Reshaping a minibinder for a bacterial Mutator family transposase

Target transposase (possibly a single domain): MYKDARAIQSHVVALRHLRAAQTSQAVELLEAQLDDALILFDPWEPYPRLTNRTISAINKAIRESKTYRSANPRQSNRPHVDKMVANLFARAPYMEK

Starting binder, 63 residues: SEKEFFYDVIIEKVEELIEASGDYSEKEILKFAKRVVKHFSEVLGMKIDYDRVKKRVLELLNQ

Co-folded model of the target and the binder:
């Protein structure tokens, strides 16, 4: 519930930036949100009782994010966040053996 | 501070476990929280206080 409300607010802010031709502000907001979402997948282990379908969706999202960041390098003003993201990308795919 | 931010991240990860179906025992939740603290401490090279995380987790379970 709270995370859904936060996501709605973030989408509205990003869209307002785009409608105002403030592309850099929209990109920075979305990049910071991507970082926050990625670090929630760490540590490297499954949440108990995740389905194979959910694990596959997570791995697809991480793989797509890694590919995007290879083409669009990111260095934030949060160096420990950058470190967590780099660790996640180095360990992907998530939960495959 | 970044340490305070990561306490919030760790708590958010544990809250997701608590909110899932309700099948997890307190012991299972605390074991998960301890693993998350260990992992973040190791990757980041910082000391993250498990006792502080544990206190907050127990408060959440008592709601």
């Amino acid at each position: 519930m709270y995370k859904d409300a936060r996501a709605i607010q973030s989408h509205v802010v990003a869209l307002r930036h785009l409608r105002a031709a403030q592309t850099s502000q929209a990109v920075e907001l979305l990049e910071a949100q991507l970082d926050d979402a990625l670090i929630l997948f760490d540590p490297w282990e499954p949440y108990p009782r995740l389905t194979n379908r959910t694990i596959s969706a997570i791995n697809k999202a991480i793989r797509e994010s890694k590919t995007y960041r290879s083409a669009n390098p990111r260095q934030s003003n949060r160096p420990h966040v950058d470190k967590m993201v780099a660790n996640l990308f180095a360990r992907a795919p998530y939960m495959e053996k | 501070s970044e340490k305070e931010f990561f306490y919030d991240v760790i708590i958010e990860k544990v809250e997701e476990l608590i909110e899932a179906s309700g099948d997890y025992s307190e012991k299972e939740i605390l074991k998960f929280a301890k693993r998350v603290v260990k992992h973040f401490s190791e990757v980041l090279g910082m000391k993250i206080d498990y006792d502080r995380v544990k206190k907050r987790v127990l408060e959440l379970l008592n709601q």

The target site combines helical residues, including hydrophobic Ile39, Leu40, Val81 and Met84, with a loop running from Asp42 to Arg49. The binder faces it with two helices. All structures here come from modelling, and effects on binding are computed from them, not measured. Each mutant is built on the best design so far and compared with it.

1. What does E28Q/H39G do to the binder's second helix? Prediction: it performs about the same in silico, so the starting design stays. Position 28 gives up a salt bridge to target Arg49, and position 39 its hydrogen bonds to target Asp42 and Arg91. Those links seem dispensable, though new contacts elsewhere may compensate.

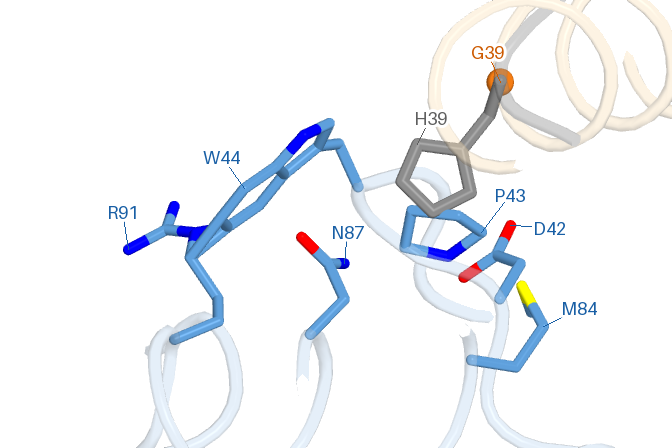
H39G near target Asp42 and Arg91, with the old side chain gray, the new one orange and target residues blue. The close-ups each come from a single predicted structure, whose polar contacts are dashed; only those that persist from model to model count as bonds in the text.

2. How does E16M/F32Y, one replacement per helix, fare? Prediction: it is a far better predicted binder and is carried forward. Position 16 trades a salt bridge with target Lys3 for packing against target Leu40 and Tyr47, while binder Tyr32 shifts from target Tyr47 to Glu45. Flexible, nonpolar methionine plausibly suits that patch, but either replacement could be responsible.

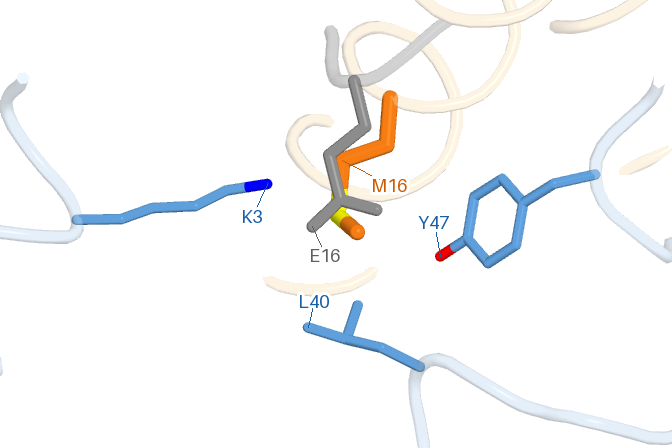
E16M with target Lys3, Leu40 and Tyr47.

3. What about A20E/H39Y? Prediction: it underperforms badly in silico. Binder Glu20 adds a backbone hydrogen bond to target Arg49, and binder Tyr39 bonds to target Asp42, Asn87 and Arg91. Although binder Lys13 leaves target Tyr47, the contacts do not explain so large a drop.

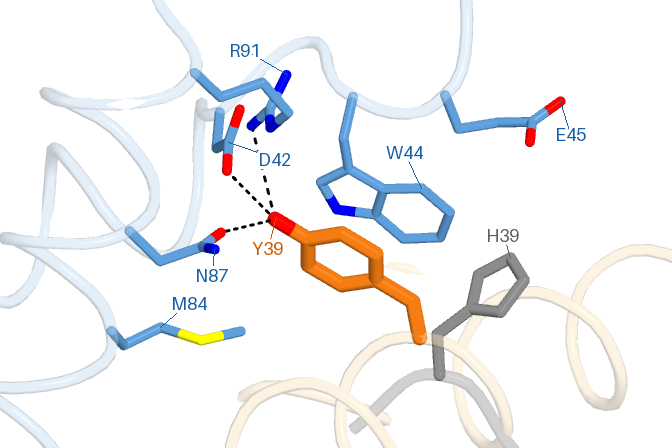
H39Y with target Asp42, Trp44, Asn87 and Arg91.

4. How does L17I/L44H compare? Prediction: it is a poorer predicted binder. Binder Ile17 loses leucine's packing on target Glu45 and Tyr47. Binder His44 bonds to target Asp42 but abandons His80. The pose shifts, and binder Glu2 loses its hydrogen bonds to the target backbone, a possible cost.

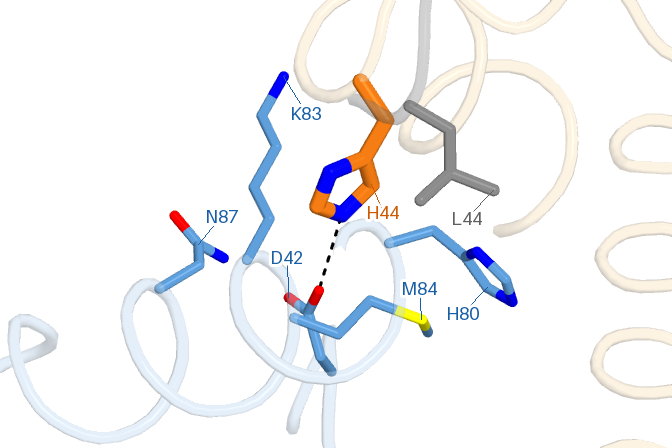
L44H with target Asp42, His80 and Met84.

5. What follows from E2K/M16I/L17Y/R35K? Prediction: the mutant falls far behind in silico. Near the binder's N-terminus, Lys2 cannot accept the hydrogen bonds glutamate took from target His80 and Val81, a likely penalty. Binder Ile16 loses target Leu40, Tyr17 moves to target Pro48, and Lys35 preserves the salt bridge to target Glu45.

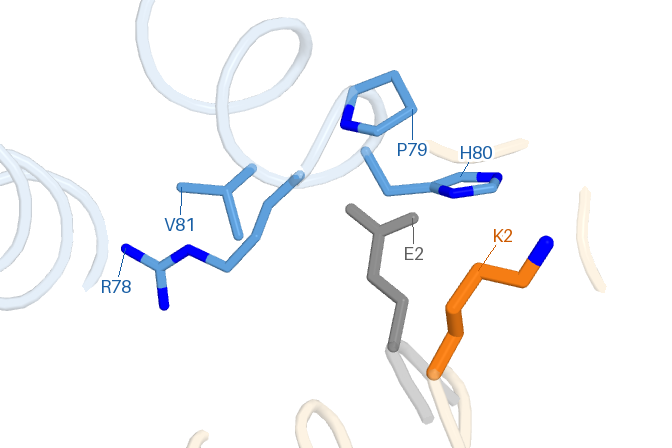
E2K with target Arg78, Pro79, His80 and Val81.

6. Where does M16Y/R35N/L44Y/M46Q land? Prediction: it is a much poorer predicted binder. Binder Tyr16 only grazes the target, and neutral Asn35 forfeits the salt bridge to target Glu45. Binder Tyr44 and Gln46 both leave target His80. New hydrogen bonds from Tyr44 to target Asp42 and Asn87 apparently cannot compensate.

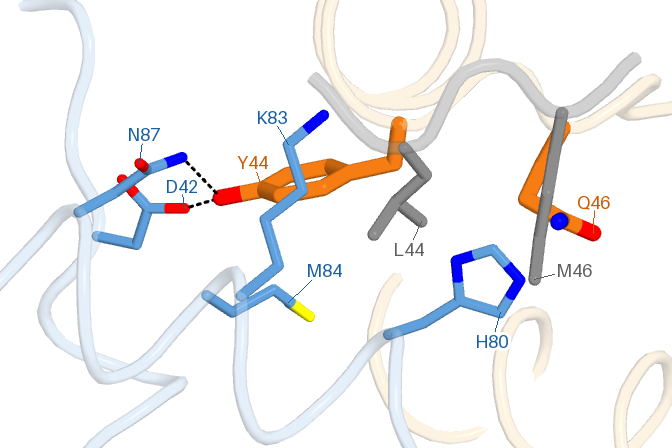
L44Y/M46Q with target Asp42, His80, Met84 and Asn87.

7. How does the first helix take M16R/A20F? Prediction: the mutant underperforms by a wide margin in silico. Binder Arg16 swaps nonpolar packing for a positive charge near target Lys3, which probably repels it. Bulky binder Phe20 rests on target Leu50, whereas alanine touched Pro48.

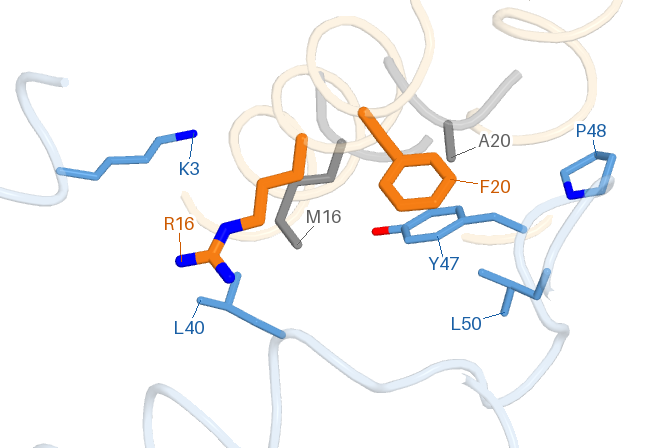
M16R/A20F with target Lys3, Leu40, Pro48 and Leu50.

8. What is the effect of F5Y/L17A/A20Q/V36T? Prediction: it strongly outperforms in silico and becomes the best design so far. Binder Tyr5 keeps its ring against target Val81 and adds a hydrogen bond to Asp36. Binder Ala17 still touches target Tyr47, Gln20 barely does, and Thr36 meets target Trp44. Binder Lys13 also gains a bond to the backbone of target Ile39. The smaller residue at 17 may help the helix settle, but no replacement can be credited alone.

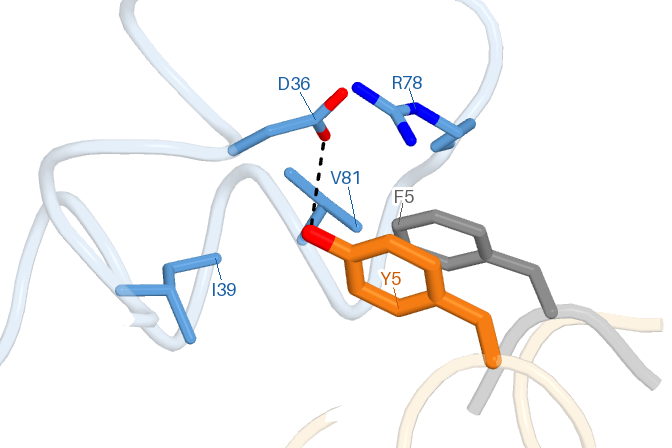
F5Y with target Asp36, Ile39 and Val81.

9. How does Y5D/K13L/E19V/S21G perform? Prediction: it is a far poorer predicted binder, with no reliable bound arrangement. Judging from the parent, binder Asp5 would put a negative charge beside target Asp36, and Leu13 could not supply lysine's bonds to the target backbone. Binder positions 19 and 21 had little contact to lose.

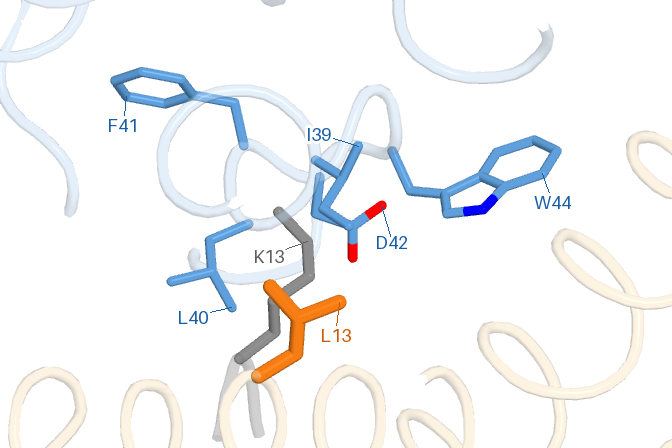
K13L with target Ile39, Leu40 and Asp42.

10. And Y5W/Y24A/R35K/M46F? Prediction: it underperforms in silico. Binder Trp5 fills the same patch without tyrosine's hydrogen bond to target Asp36, while Ala24 loses the ring that lay against target Tyr47 and Pro48. Either loss could matter. Binder Lys35 and Phe46 retain their target partners, Glu45 and His80.

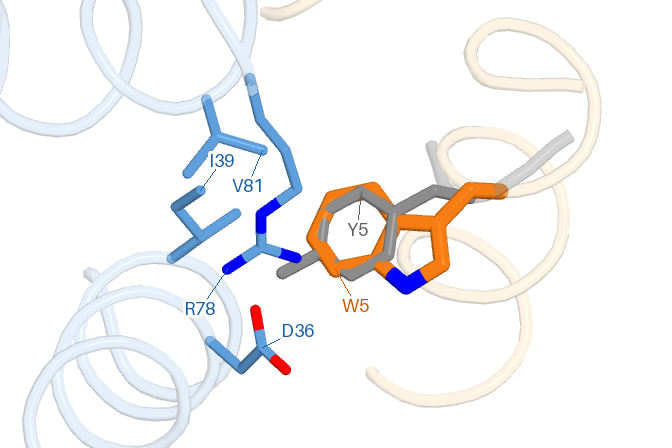
Y5W with target Asp36, Ile39 and Val81.

11. What happens with Y32H/T36Y, one helical turn apart? Prediction: the result is a much poorer predicted binder. Binder His32 loses its hold on target Tyr47. Binder Tyr36 bonds to that residue but trades target Trp44 for Pro43. The larger ring may displace the interface, since binder Lys13 loses bonds to the target backbone.

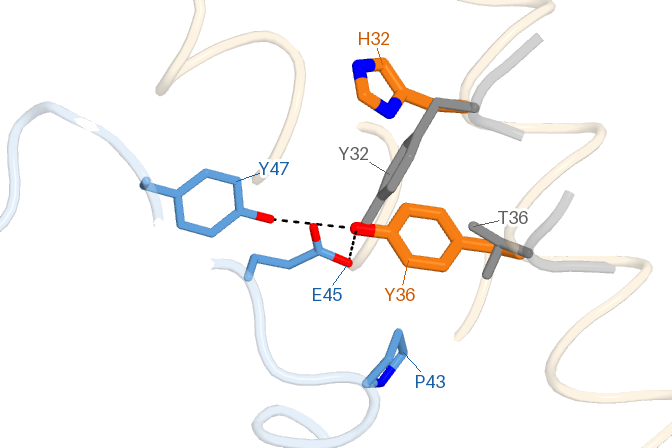
Y32H/T36Y with target Pro43, Glu45 and Tyr47, the old binder overlaid on the new pose.

12. Does A17E/S21N change the picture? Prediction: it trails in silico. Binder Asn21 gains a hydrogen bond to target Arg49, but binder Glu17 and Tyr32 both lose target Tyr47. A charged side chain may suit that aromatic surface less well than alanine.

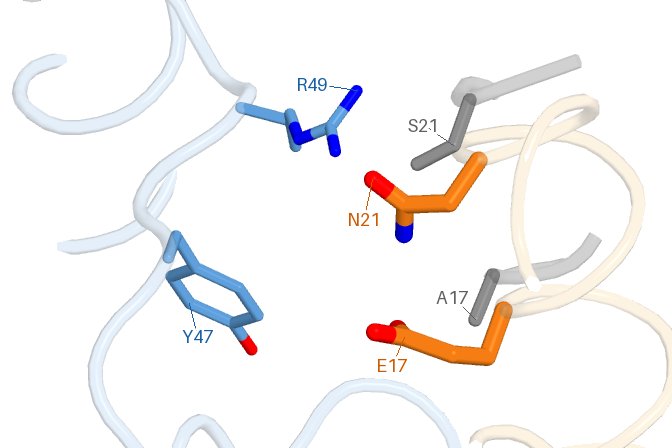
A17E/S21N with target Tyr47 and Arg49.

13. What comes of E12D/R35Y? Prediction: it is a far poorer predicted binder. The shorter binder Asp12 keeps the salt bridge to target Lys3 but no longer packs on Leu40. Binder Tyr35 exchanges the salt bridge with target Glu45 for contacts with Pro43 and Pro46. Both reach and charge pairing may count.

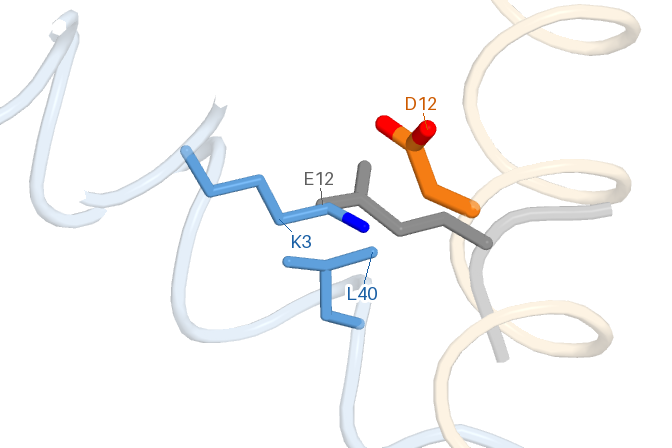
E12D with target Lys3 and Leu40.

14. How does E2G/F6Y/K13M/E19T compare? Prediction: it underperforms severely in silico, and the model cannot place it with confidence. Binder Gly2 and Met13 lack the groups that bonded to the target backbone, and Tyr6 adds a hydroxyl to a largely nonpolar pocket. Binder position 19 had no stable contact. These explanations rest on the parent structure alone.

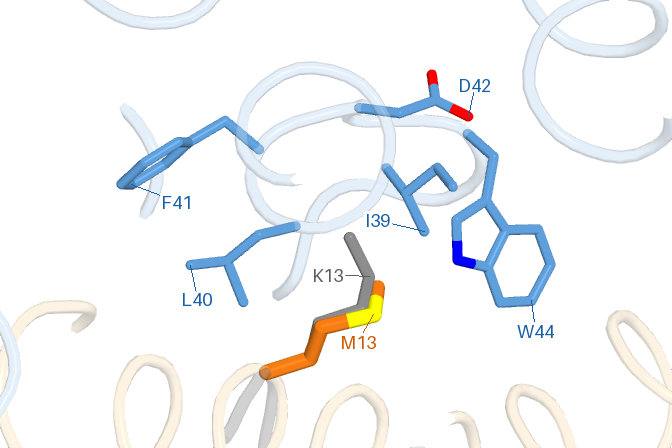
K13M with target Ile39, Leu40 and Asp42, the mutant overlaid on the earlier design's pose.

15. What does E12R/I29V/H39R/I48F bring? Prediction: a poorer predicted binder. Binder Arg12 still touches target Leu40 but loses the salt bridge to Lys3. Binder Arg39 stays on target Trp44 while approaching Arg91, probably with some repulsion. Binder positions 29 and 48 make no lasting target contact before or after.

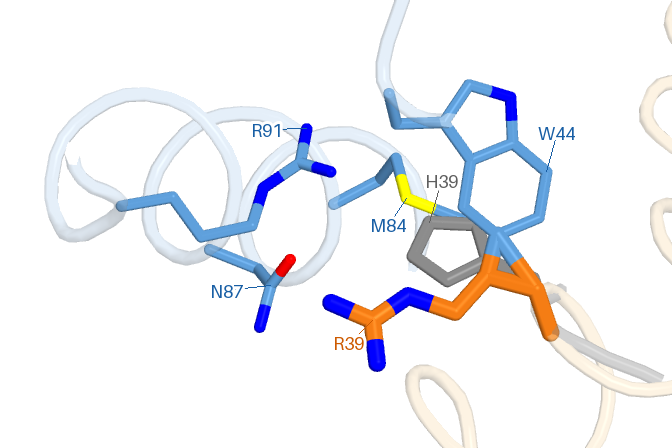
H39R with target Trp44 and Arg91.

16. How about E2D/F6A/Y32S/V43E? Prediction: it ranks far lower in silico, without a dependable pose. Binder Asp2 has less reach, Ala6 and Ser32 remove aromatic rings from the interface, and Glu43 puts a charge where valine met target Met84 and Asn87. Lost packing is a plausible cause.

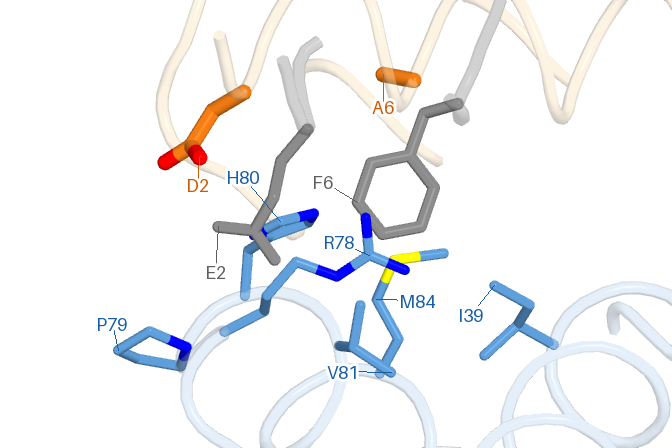
E2D/F6A with target Ile39, His80, Val81 and Met84.

17. What do the nonpolar replacements V9I/K13L do? Prediction: they give a much poorer predicted binder. Binder Ile9 packs more fully on target Ile39 and Leu40. Binder Leu13 still touches target Leu40 but loses the hydrogen bonds to the backbone of Ile39, Leu40 and Asp42, and binder Met16 loses its packing. Those backbone carbonyls probably need lysine's amino group.

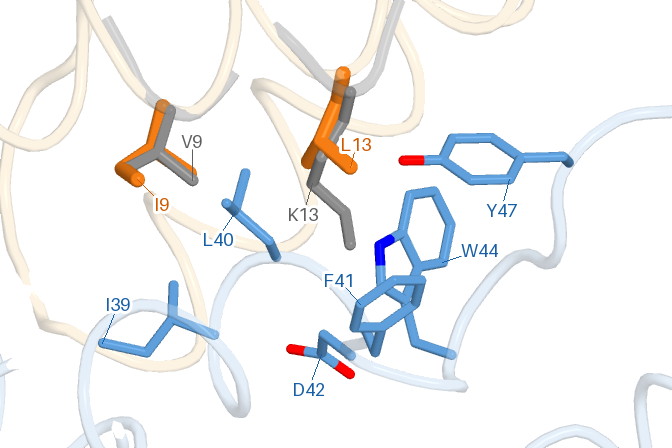
V9I/K13L with target Ile39, Leu40, Phe41 and Asp42.

18. How does the second helix respond to H39F/F40V/V43T/L44M? Prediction: the mutant underperforms heavily in silico. Binder Phe39, Thr43 and Met44 keep their target partners and add others. Binder Val40, however, touches target Trp44 in place of Ile39 and Met84. Losing the ring that spanned those two may be the main cost.

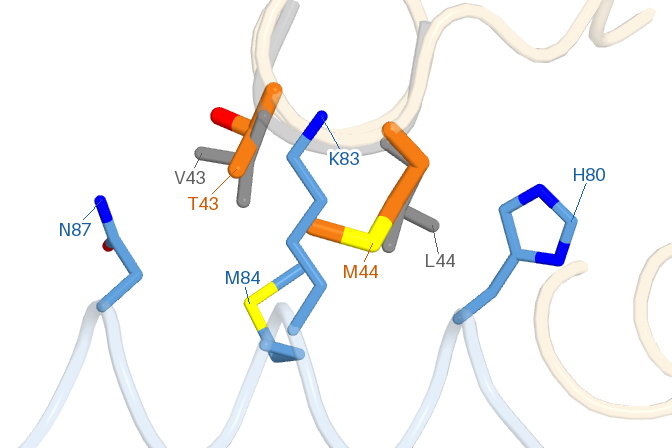
V43T/L44M with target His80, Lys83, Met84 and Asn87.

19. What is the result of E12K/S21L? Prediction: it is a poorer predicted binder. Binder Leu21 gains packing on target Arg49, but binder Lys12 loses the salt bridge to target Lys3 and scarcely reaches Leu40. As with arginine, a positive charge seems ill suited to this position.

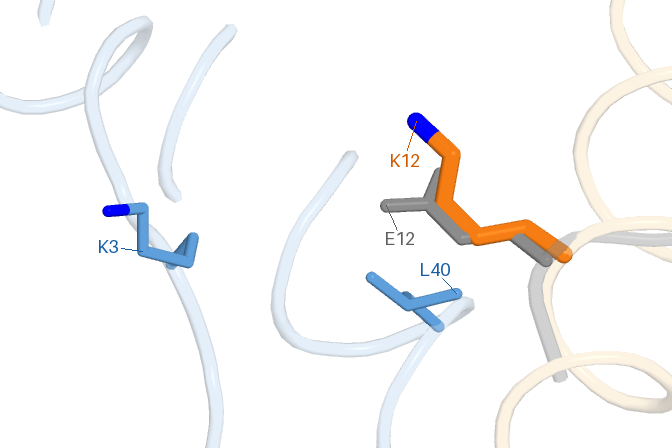
E12K with target Lys3 and Leu40.

The best design overall is mutant 8, which carries F5Y/E16M/L17A/A20Q/F32Y/V36T. It is a far better predicted binder than the start, with a confidently modelled interface.

Final binder: SEKEYFYDVIIEKVEMAIEQSGDYSEKEILKYAKRTVKHFSEVLGMKIDYDRVKKRVLELLNQ

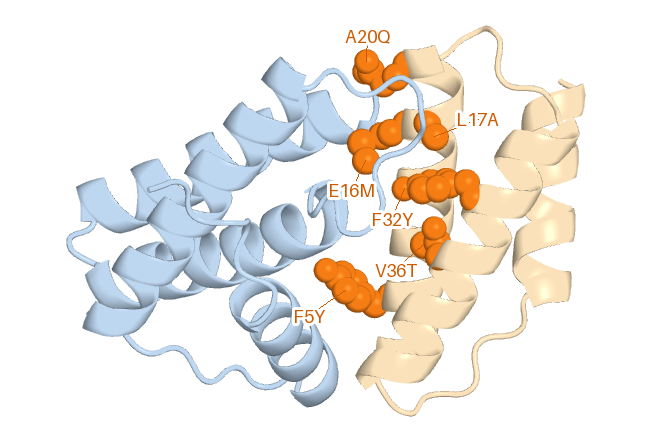
The final complex, with the target pale blue, the binder pale orange and side chains that differ from the start as orange spheres.

So what does this target want? Every mutant combines replacements, so preferences at single positions are inferences. The predictions favor polar anchors on the binder's first helix: Glu2 for the backbone of target His80 and Val81, Tyr5 for target Asp36, Glu12 for target Lys3, and Lys13 for the backbone of target Ile39, Leu40 and Asp42. On the second helix, Arg35 supplies a positive partner for target Glu45.

Between these anchors, the predictions favor fitted packing. Binder Phe6, Phe40, Val43 and Leu44 surround target Met84, and flexible binder Met16 covers target Leu40 and Phe41. Small Ala17 and aromatic Tyr24 and Tyr32 on the binder meet target Tyr47, while compact binder Thr36 meets target Trp44.

The same predictions argue against positive charge at binder positions 12 and 16, nonpolar residues at 13, shrinking the interface rings, and bulky replacements at 36 or 39. Extra hydrogen bonds to target Asp42 or Arg49 are not worth pursuing at the expense of the established anchors and packing.